The target is the head-tail adaptor protein from Hyphomicrobiales.

Target sequence: MRPEFEPGWIAHRIVIEQPTATADGSGGAIAAFAPLATVWAAVEPVRAAATTDSDRLGAAITHRVTIRWRDDVVAGMRIRHRGRRLAIETVADPDERRRFLLIEAKEET

Starting minibinder: HITEAESEYLITFMDDEGRVAIVDKKTGKFLDIKDFTFDMLEPLFEIADILQAAKGDQSLMTKKEEKRFMELMEKLYELMQ

Computed backbone of the complex, before any changes:
Amino acid sequence: MRPEFEPGWIAHRIVIEQPTATADGSGGAIAAFAPLATVWAAVEPVRAAATTDSDRLGAAITHRVTIRWRDDVVAGMRIRHRGRRLAIETVADPDERRRFLLIEAKEET
Amino acid sequence: HITEAESEYLITFMDDEGRVAIVDKKTGKFLDIKDFTFDMLEPLFEIADILQAAKGDQSLMTKKEEKRFMELMEKLYELMQ
Repeated sequence: MRPEFEPGWIAHRIVIEQPTATADGSGGAIAAFAPLATVWAAVEPVRAAATTDSDRLGAAITHRVTIRWRDDVVAGMRIRHRGRRLAIETVADPDERRRFLLIEAKEET
Repeated sequence: HITEAESEYLITFMDDEGRVAIVDKKTGKFLDIKDFTFDMLEPLFEIADILQAAKGDQSLMTKKEEKRFMELMEKLYELMQ
């Protein structure tokens, strides 16, 4: 049993999604996202240290994602990765050299 | 799809899954994401772009793309030493 999706995969092709600009709808608003870009990413699963705090809001990060630097990715956006959806919680330039963005994300169920 | 570089590492590209891996030819083991620094990711992402445009087949690269690909592989190999 040697699946091809083991930890040896370095880069993954992902889609960054943004909330739609017209989210003011009728009384039954459904959150909607549209594709922003398809990019290569390094995706690392991480252990959430605070999973025992069920009352904490949005604190559990499930993945760290690294992409090439760009100026249009912010918290509140979403990553789609192989049928999975990751909510972008934080975005930072890890070395302030405008080479990368380091994204902390929480998988949506 | 697999593209072989003239180095001690083999880069593997799977177009239908949009994934890239690197195998150490001496050990047959895959390199792990935790072993990569930001400096190593920079050439890797450009290599992935070139491989995707060529559908993982080095023979489909233009001469310019092949030259750049080989330069990037060399840089990545040096960084992994």

All structures and changes in binding described here are computed predictions, not measurements.

## Candidate 1

Problem: Binder L31, on strand 4, grazes target P7, G8 and I10. What does L31S do?

Solution: Predicted binding is essentially unchanged. Serine still brushes G8 and I10, suggesting that leucine contributes little. The starting design remains the template, which only a higher-ranking candidate replaces.

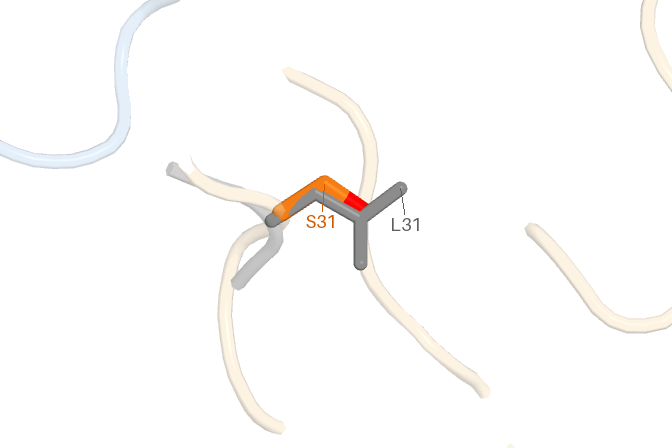
L31S is shown with the old side chain gray and the new orange; target residues, blue elsewhere, are too distant to appear. The close-ups each come from a single predicted structure, whose polar contacts are dashed; the text counts only contacts that most of the models share.

## Candidate 2

Problem: Binder V20, on strand 3, pairs its backbone with target I10 and A11 and touches W40. F45, on binder helix 1, nestles among target W40, A41, I67, R68 and F100. How does V20E/F45Y fare?

Solution: It ranks far lower, with no reliable binding arrangement. Burying a charge or a hydroxyl may be costly, but neither change is isolated.

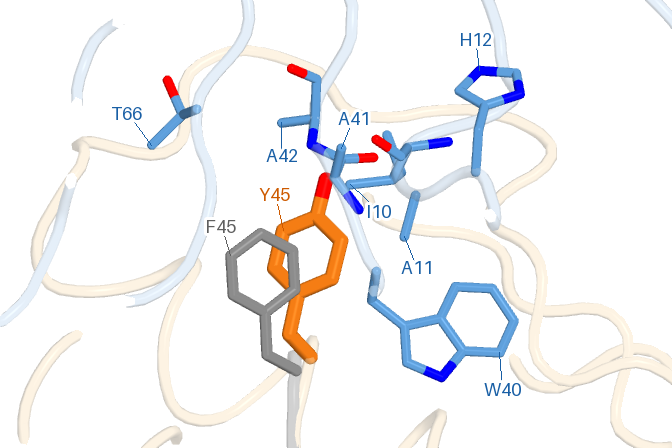
F45Y is overlaid on the template's pose near target W40, A41 and T66.

## Candidate 3

Problem: Binder L41, on helix 1, rests against target A42, T66 and F100. What follows from L41N?

Solution: A much weaker binder is expected, and it cannot be placed with confidence. Asparagine's polar amide probably suits this largely nonpolar patch poorly.

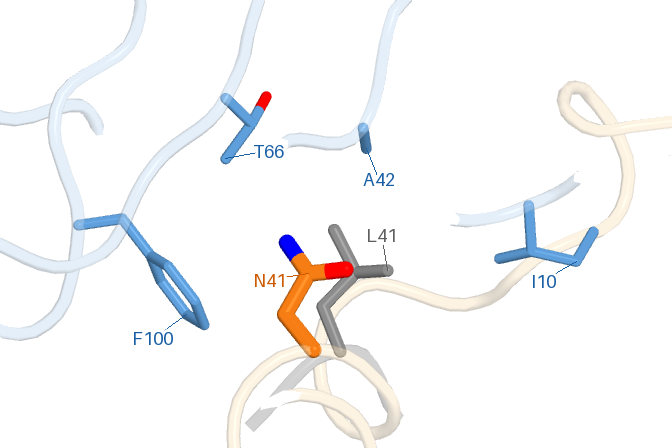
L41N is overlaid on the template's pose near target A42, T66 and F100.

## Candidate 4

Problem: On binder strand 3, G18 shares a backbone hydrogen bond with target R13, and A21 touches target W9. How does G18E/A21S compare?

Solution: It ranks higher and becomes the template. E18 keeps the bond and also lies against R13, S21 retains W9, and binder V20 gains packing with target A11. Glutamate may complement the positive arginine, though either change could be responsible.

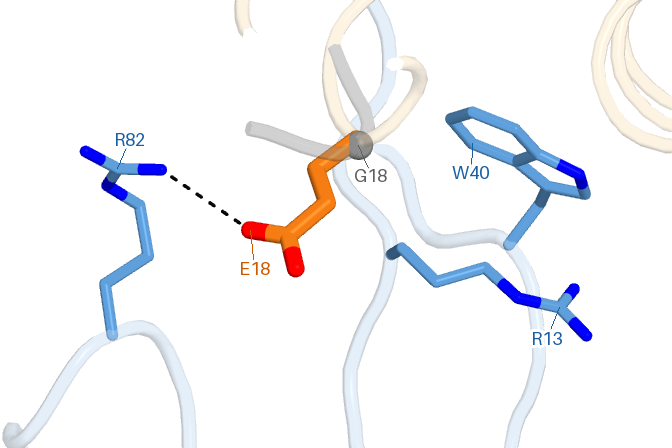
G18E appears with target R13, W40 and R82.

## Candidate 5

Problem: Binder V23, on strand 3, has no lasting target contact, while F30, on strand 4, meets target M1 and G8. What does V23S/F30S do?

Solution: Predicted binding stays about level, so the template stands. S30 keeps G8 but loses M1, suggesting that the ring is dispensable.

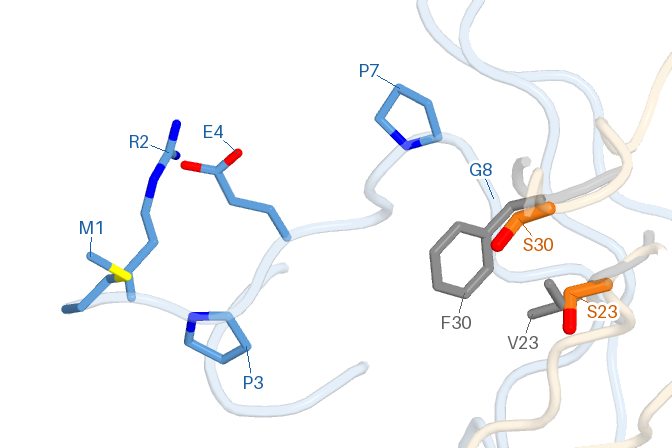
V23S/F30S appears with target M1, P7 and G8.

## Candidate 6

Problem: Binder R19, on strand 3, lies against target W9 and H12, near the likewise positive R82. What is the effect of R19W?

Solution: The change is expected to reduce affinity. Tryptophan keeps W9 but loses H12, and binder M14 leaves W9. Lost packing may outweigh any relief of charge repulsion.

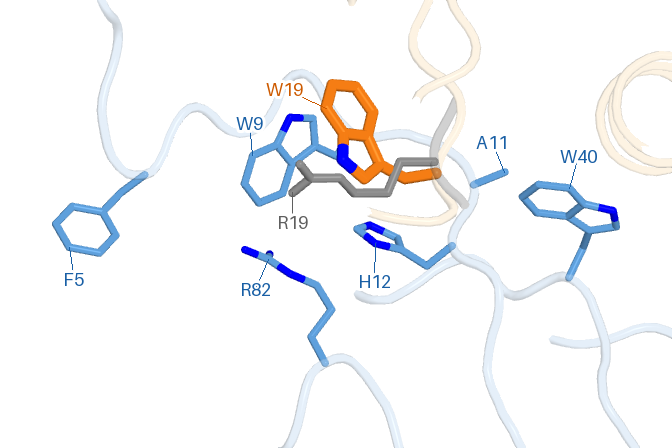
R19W appears with target W9, H12 and R82.

## Candidate 7

Problem: Binder loop residue D32 skims target I10, and D39, on helix 1, forms a salt bridge with target R99. Where does D32G/D39Y rank?

Solution: It ranks far lower. G32 still skims I10, while Y39 trades the bridge for a hydrogen bond to target D95. The missing charge pair, a floppier loop or both could explain this.

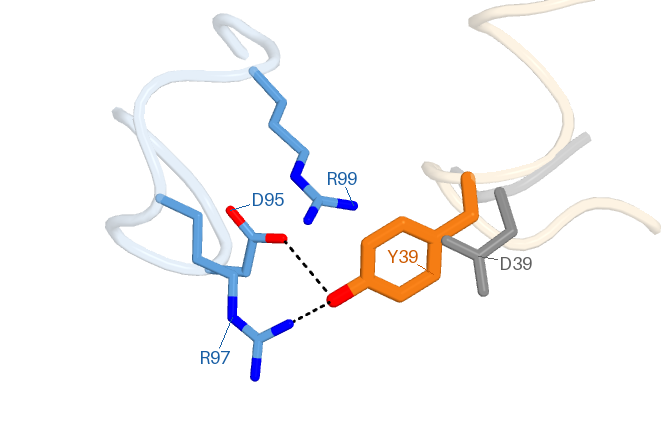
D39Y appears with target D95, R97 and R99.

## Candidate 8

Problem: In the template, binder T12, on strand 2, makes no consistent target contact. What happens with T12V?

Solution: Predicted binding is improved, and T12V joins the template. Valine makes no consistent contact either, but binder M14 moves from target W9 to W40, binder D15 and L44 gain target W9 and A11 respectively, and binder F13 loses W40. Valine favors strands and may help indirectly by settling the sheet.

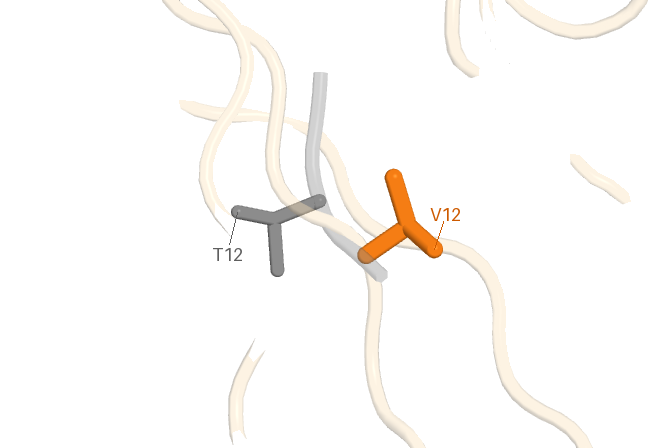
T12V is shown with no target residue near enough to draw.

## Candidate 9

Problem: Binder P43, on helix 1, has no regular partner on the target. What does P43V do?

Solution: It is expected to enhance affinity and is carried forward. V43 also lacks a partner, while binder E18 exchanges its backbone bond with target R13 for a salt bridge. Proline cannot donate a helical hydrogen bond, so replacing it plausibly steadies the helix.

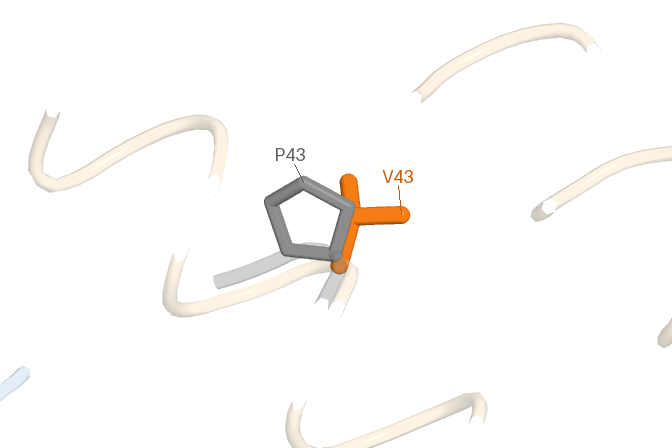
P43V is shown without target residues, none being nearby.

## Candidate 10

Problem: Binder F30 now touches target P7. Binder F45 fills its pocket between target W40 and F100, with a backbone hydrogen bond to R68. How does F30V/F45D fare?

Solution: Predicted binding is sharply reduced. The binder shifts, bringing V30 against target I10 and D45 into a salt bridge with target R13. The pocket probably disfavors a charge, although F30V may contribute.

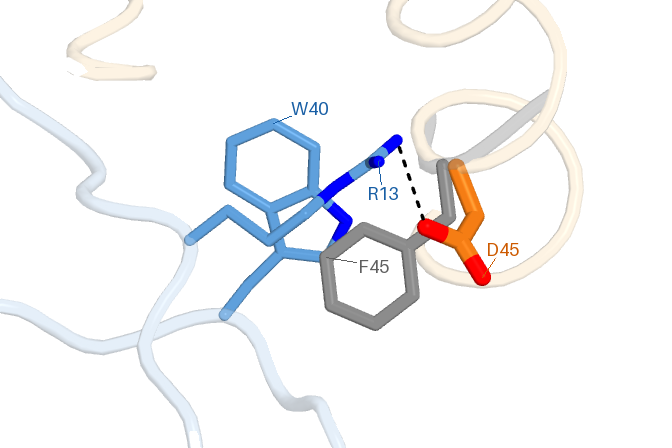
F45D appears with target R13 and W40, the old binder overlaid on the new pose.

## Candidate 11

Problem: Binder I2, on strand 1, only just reaches target W9. What comes of I2V?

Solution: The ranking hardly moves, and the template stays. Valine has no persistent contact, and binder E17 gains target R82. The original touch seems unimportant.

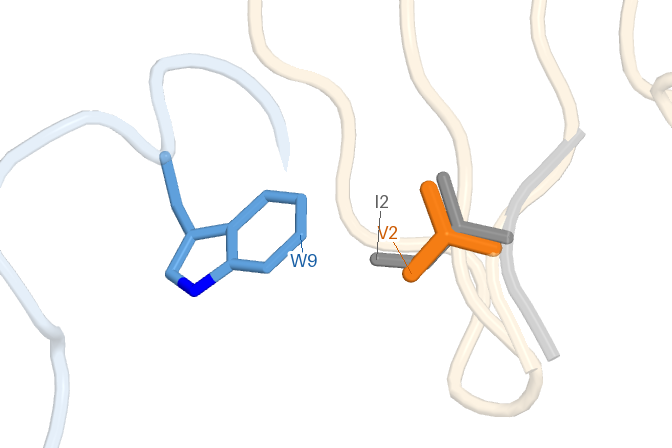
I2V appears with target W9.

## Candidate 12

Problem: Binder R19 now contacts target W9, H12 and R82, while F38, on binder helix 1, meets target P94 and F100. How does R19M/F38V compare?

Solution: It is expected to be a much weaker binder. M19 loses R82, V38 loses P94, and binder E18's bridge to target R13 disappears. Reduced packing at either site could be responsible.

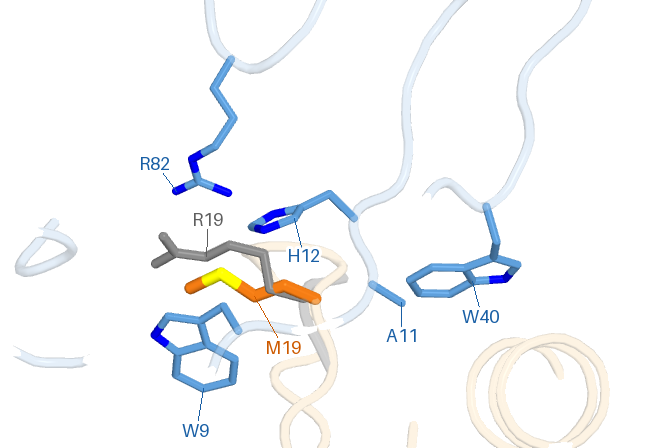
R19M appears with target W9, H12 and R82.

## Candidate 13

Problem: On binder helix 1, L44 covers target I10 and A11, and F45 occupies its pocket. What does L44H/F45L do?

Solution: Predicted binding is greatly reduced. H44 keeps both partners, whereas L45 holds target W40 and R68 but loses A41, I67 and F100. Leucine may underfill the pocket, and histidine's polarity may add a cost.

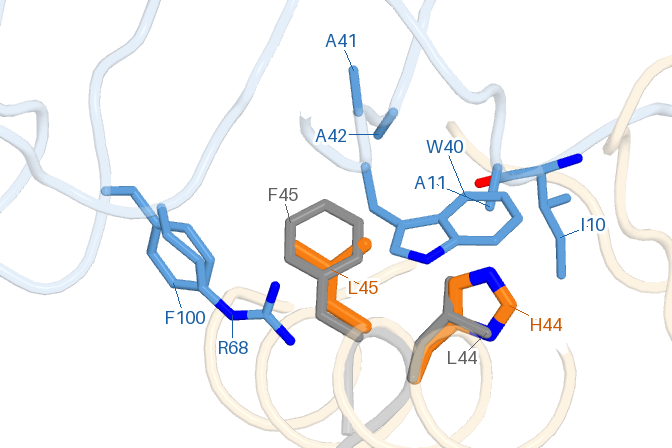
L44H/F45L appears with target I10, A11, W40 and R68.

## Candidate 14

Problem: Binder F45 spans target W40, A41, I67, R68 and F100. What happens with F45G alone?

Solution: The candidate ranks far lower. Glycine scarcely reaches W40 and R68, and binder V20 and L44 lose packing with target A11. An emptied pocket is the likely cause, perhaps with a loosened helix.

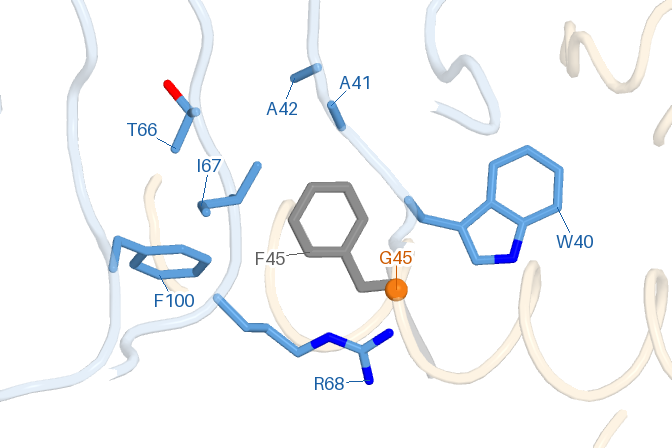
F45G appears with target W40, R68 and F100.

## Candidate 15

Problem: On binder helix 1, F38 touches target P94 and F100, and A48 touches target W40. Where does F38Y/A48F rank?

Solution: It ranks lower. Y38 keeps both partners and F48 adds target A11, but binder V20 loses its A11 packing and binder E18 its salt bridge. Crowding at position 48 or the new hydroxyl may be unfavorable.

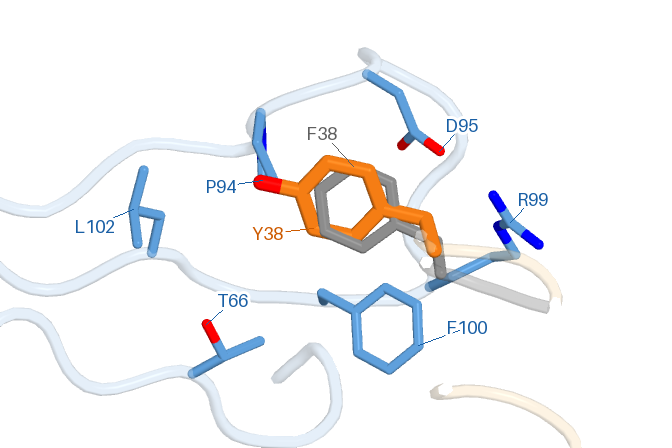
F38Y appears with target P94, R99 and F100.

## Candidate 16

Problem: Binder F13, on strand 2, lightly brushes target W9, while binder F45 sits in its pocket. What follows from F13Y/F45V?

Solution: Expected affinity is strongly reduced. Y13 still brushes W9, but V45 reaches only target R68. Valine is probably too short and ill-suited to a helix, though F13Y is not tested separately.

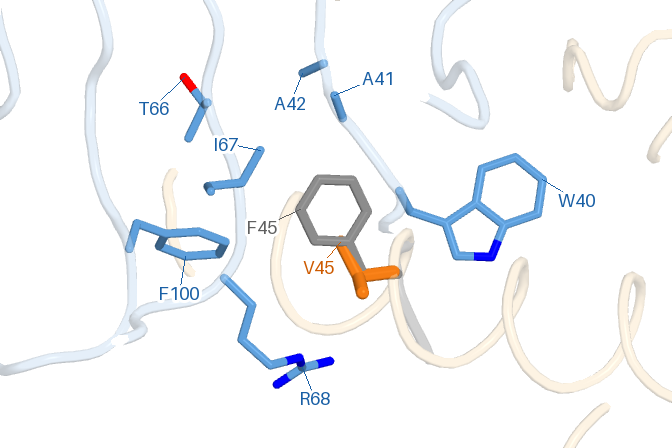
F45V appears with target W40, R68 and F100.

## Candidate 17

Problem: With T12V and P43V in the template, binder R19 lies against target W9, H12 and R82. What does R19W do here?

Solution: It ranks far lower. W19 retains only W9, binder D15 and S21 lose W9, and binder E18 loses its salt bridge. New contacts, including a hydrogen bond from S21 to target G8, apparently fail to compensate. A rigid ring may fit less well than flexible arginine.

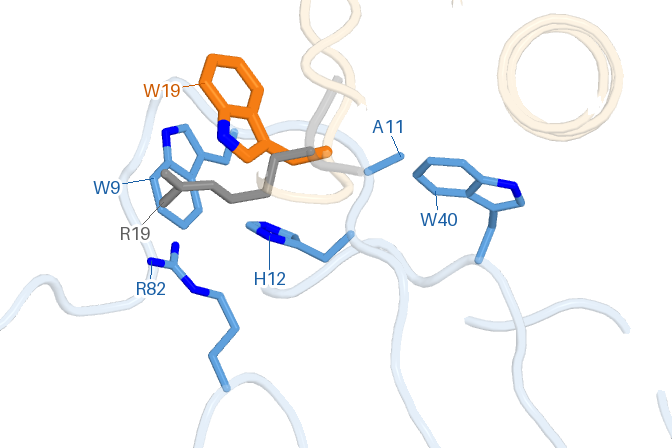
R19W appears with target W9, H12, W40 and R82.

## What the predictions favor

The best design, candidate 9, carries T12V/G18E/A21S/P43V and is expected to be a much stronger binder than the start.

Final sequence: HITEAESEYLIVFMDDEERVSIVDKKTGKFLDIKDFTFDMLEVLFEIADILQAAKGDQSLMTKKEEKRFMELMEKLYELMQ

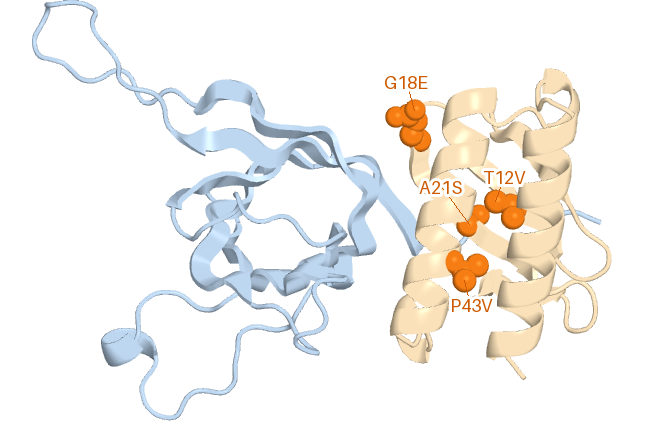
The final complex has the target pale blue, the binder pale orange and the changed side chains as orange spheres.

The predictions favor a nonpolar helix face, with binder L41 against target T66 and F100, and binder F45 filling the pocket between target W40 and F100. Every candidate replacing either ranks far lower. Paired changes suggest, less firmly, keeping binder F38 aromatic, L44 nonpolar and A48 small. Around them, acidic binder D39 and E42 pair with target R99, and binder D49 with target R68.

On binder strand 3, the favored arrangement has nonpolar V20 pairing with the backbone of target I10 and A11, arginine at 19, and E18 together with S21. Valines at binder positions 12 and 43 improve predicted binding without steady contact, while positions 2, 23, 30 and 31 tolerate the smaller residues tried. The predictions argue against putting polar groups in the nonpolar core, shrinking F45 or placing tryptophan at 19.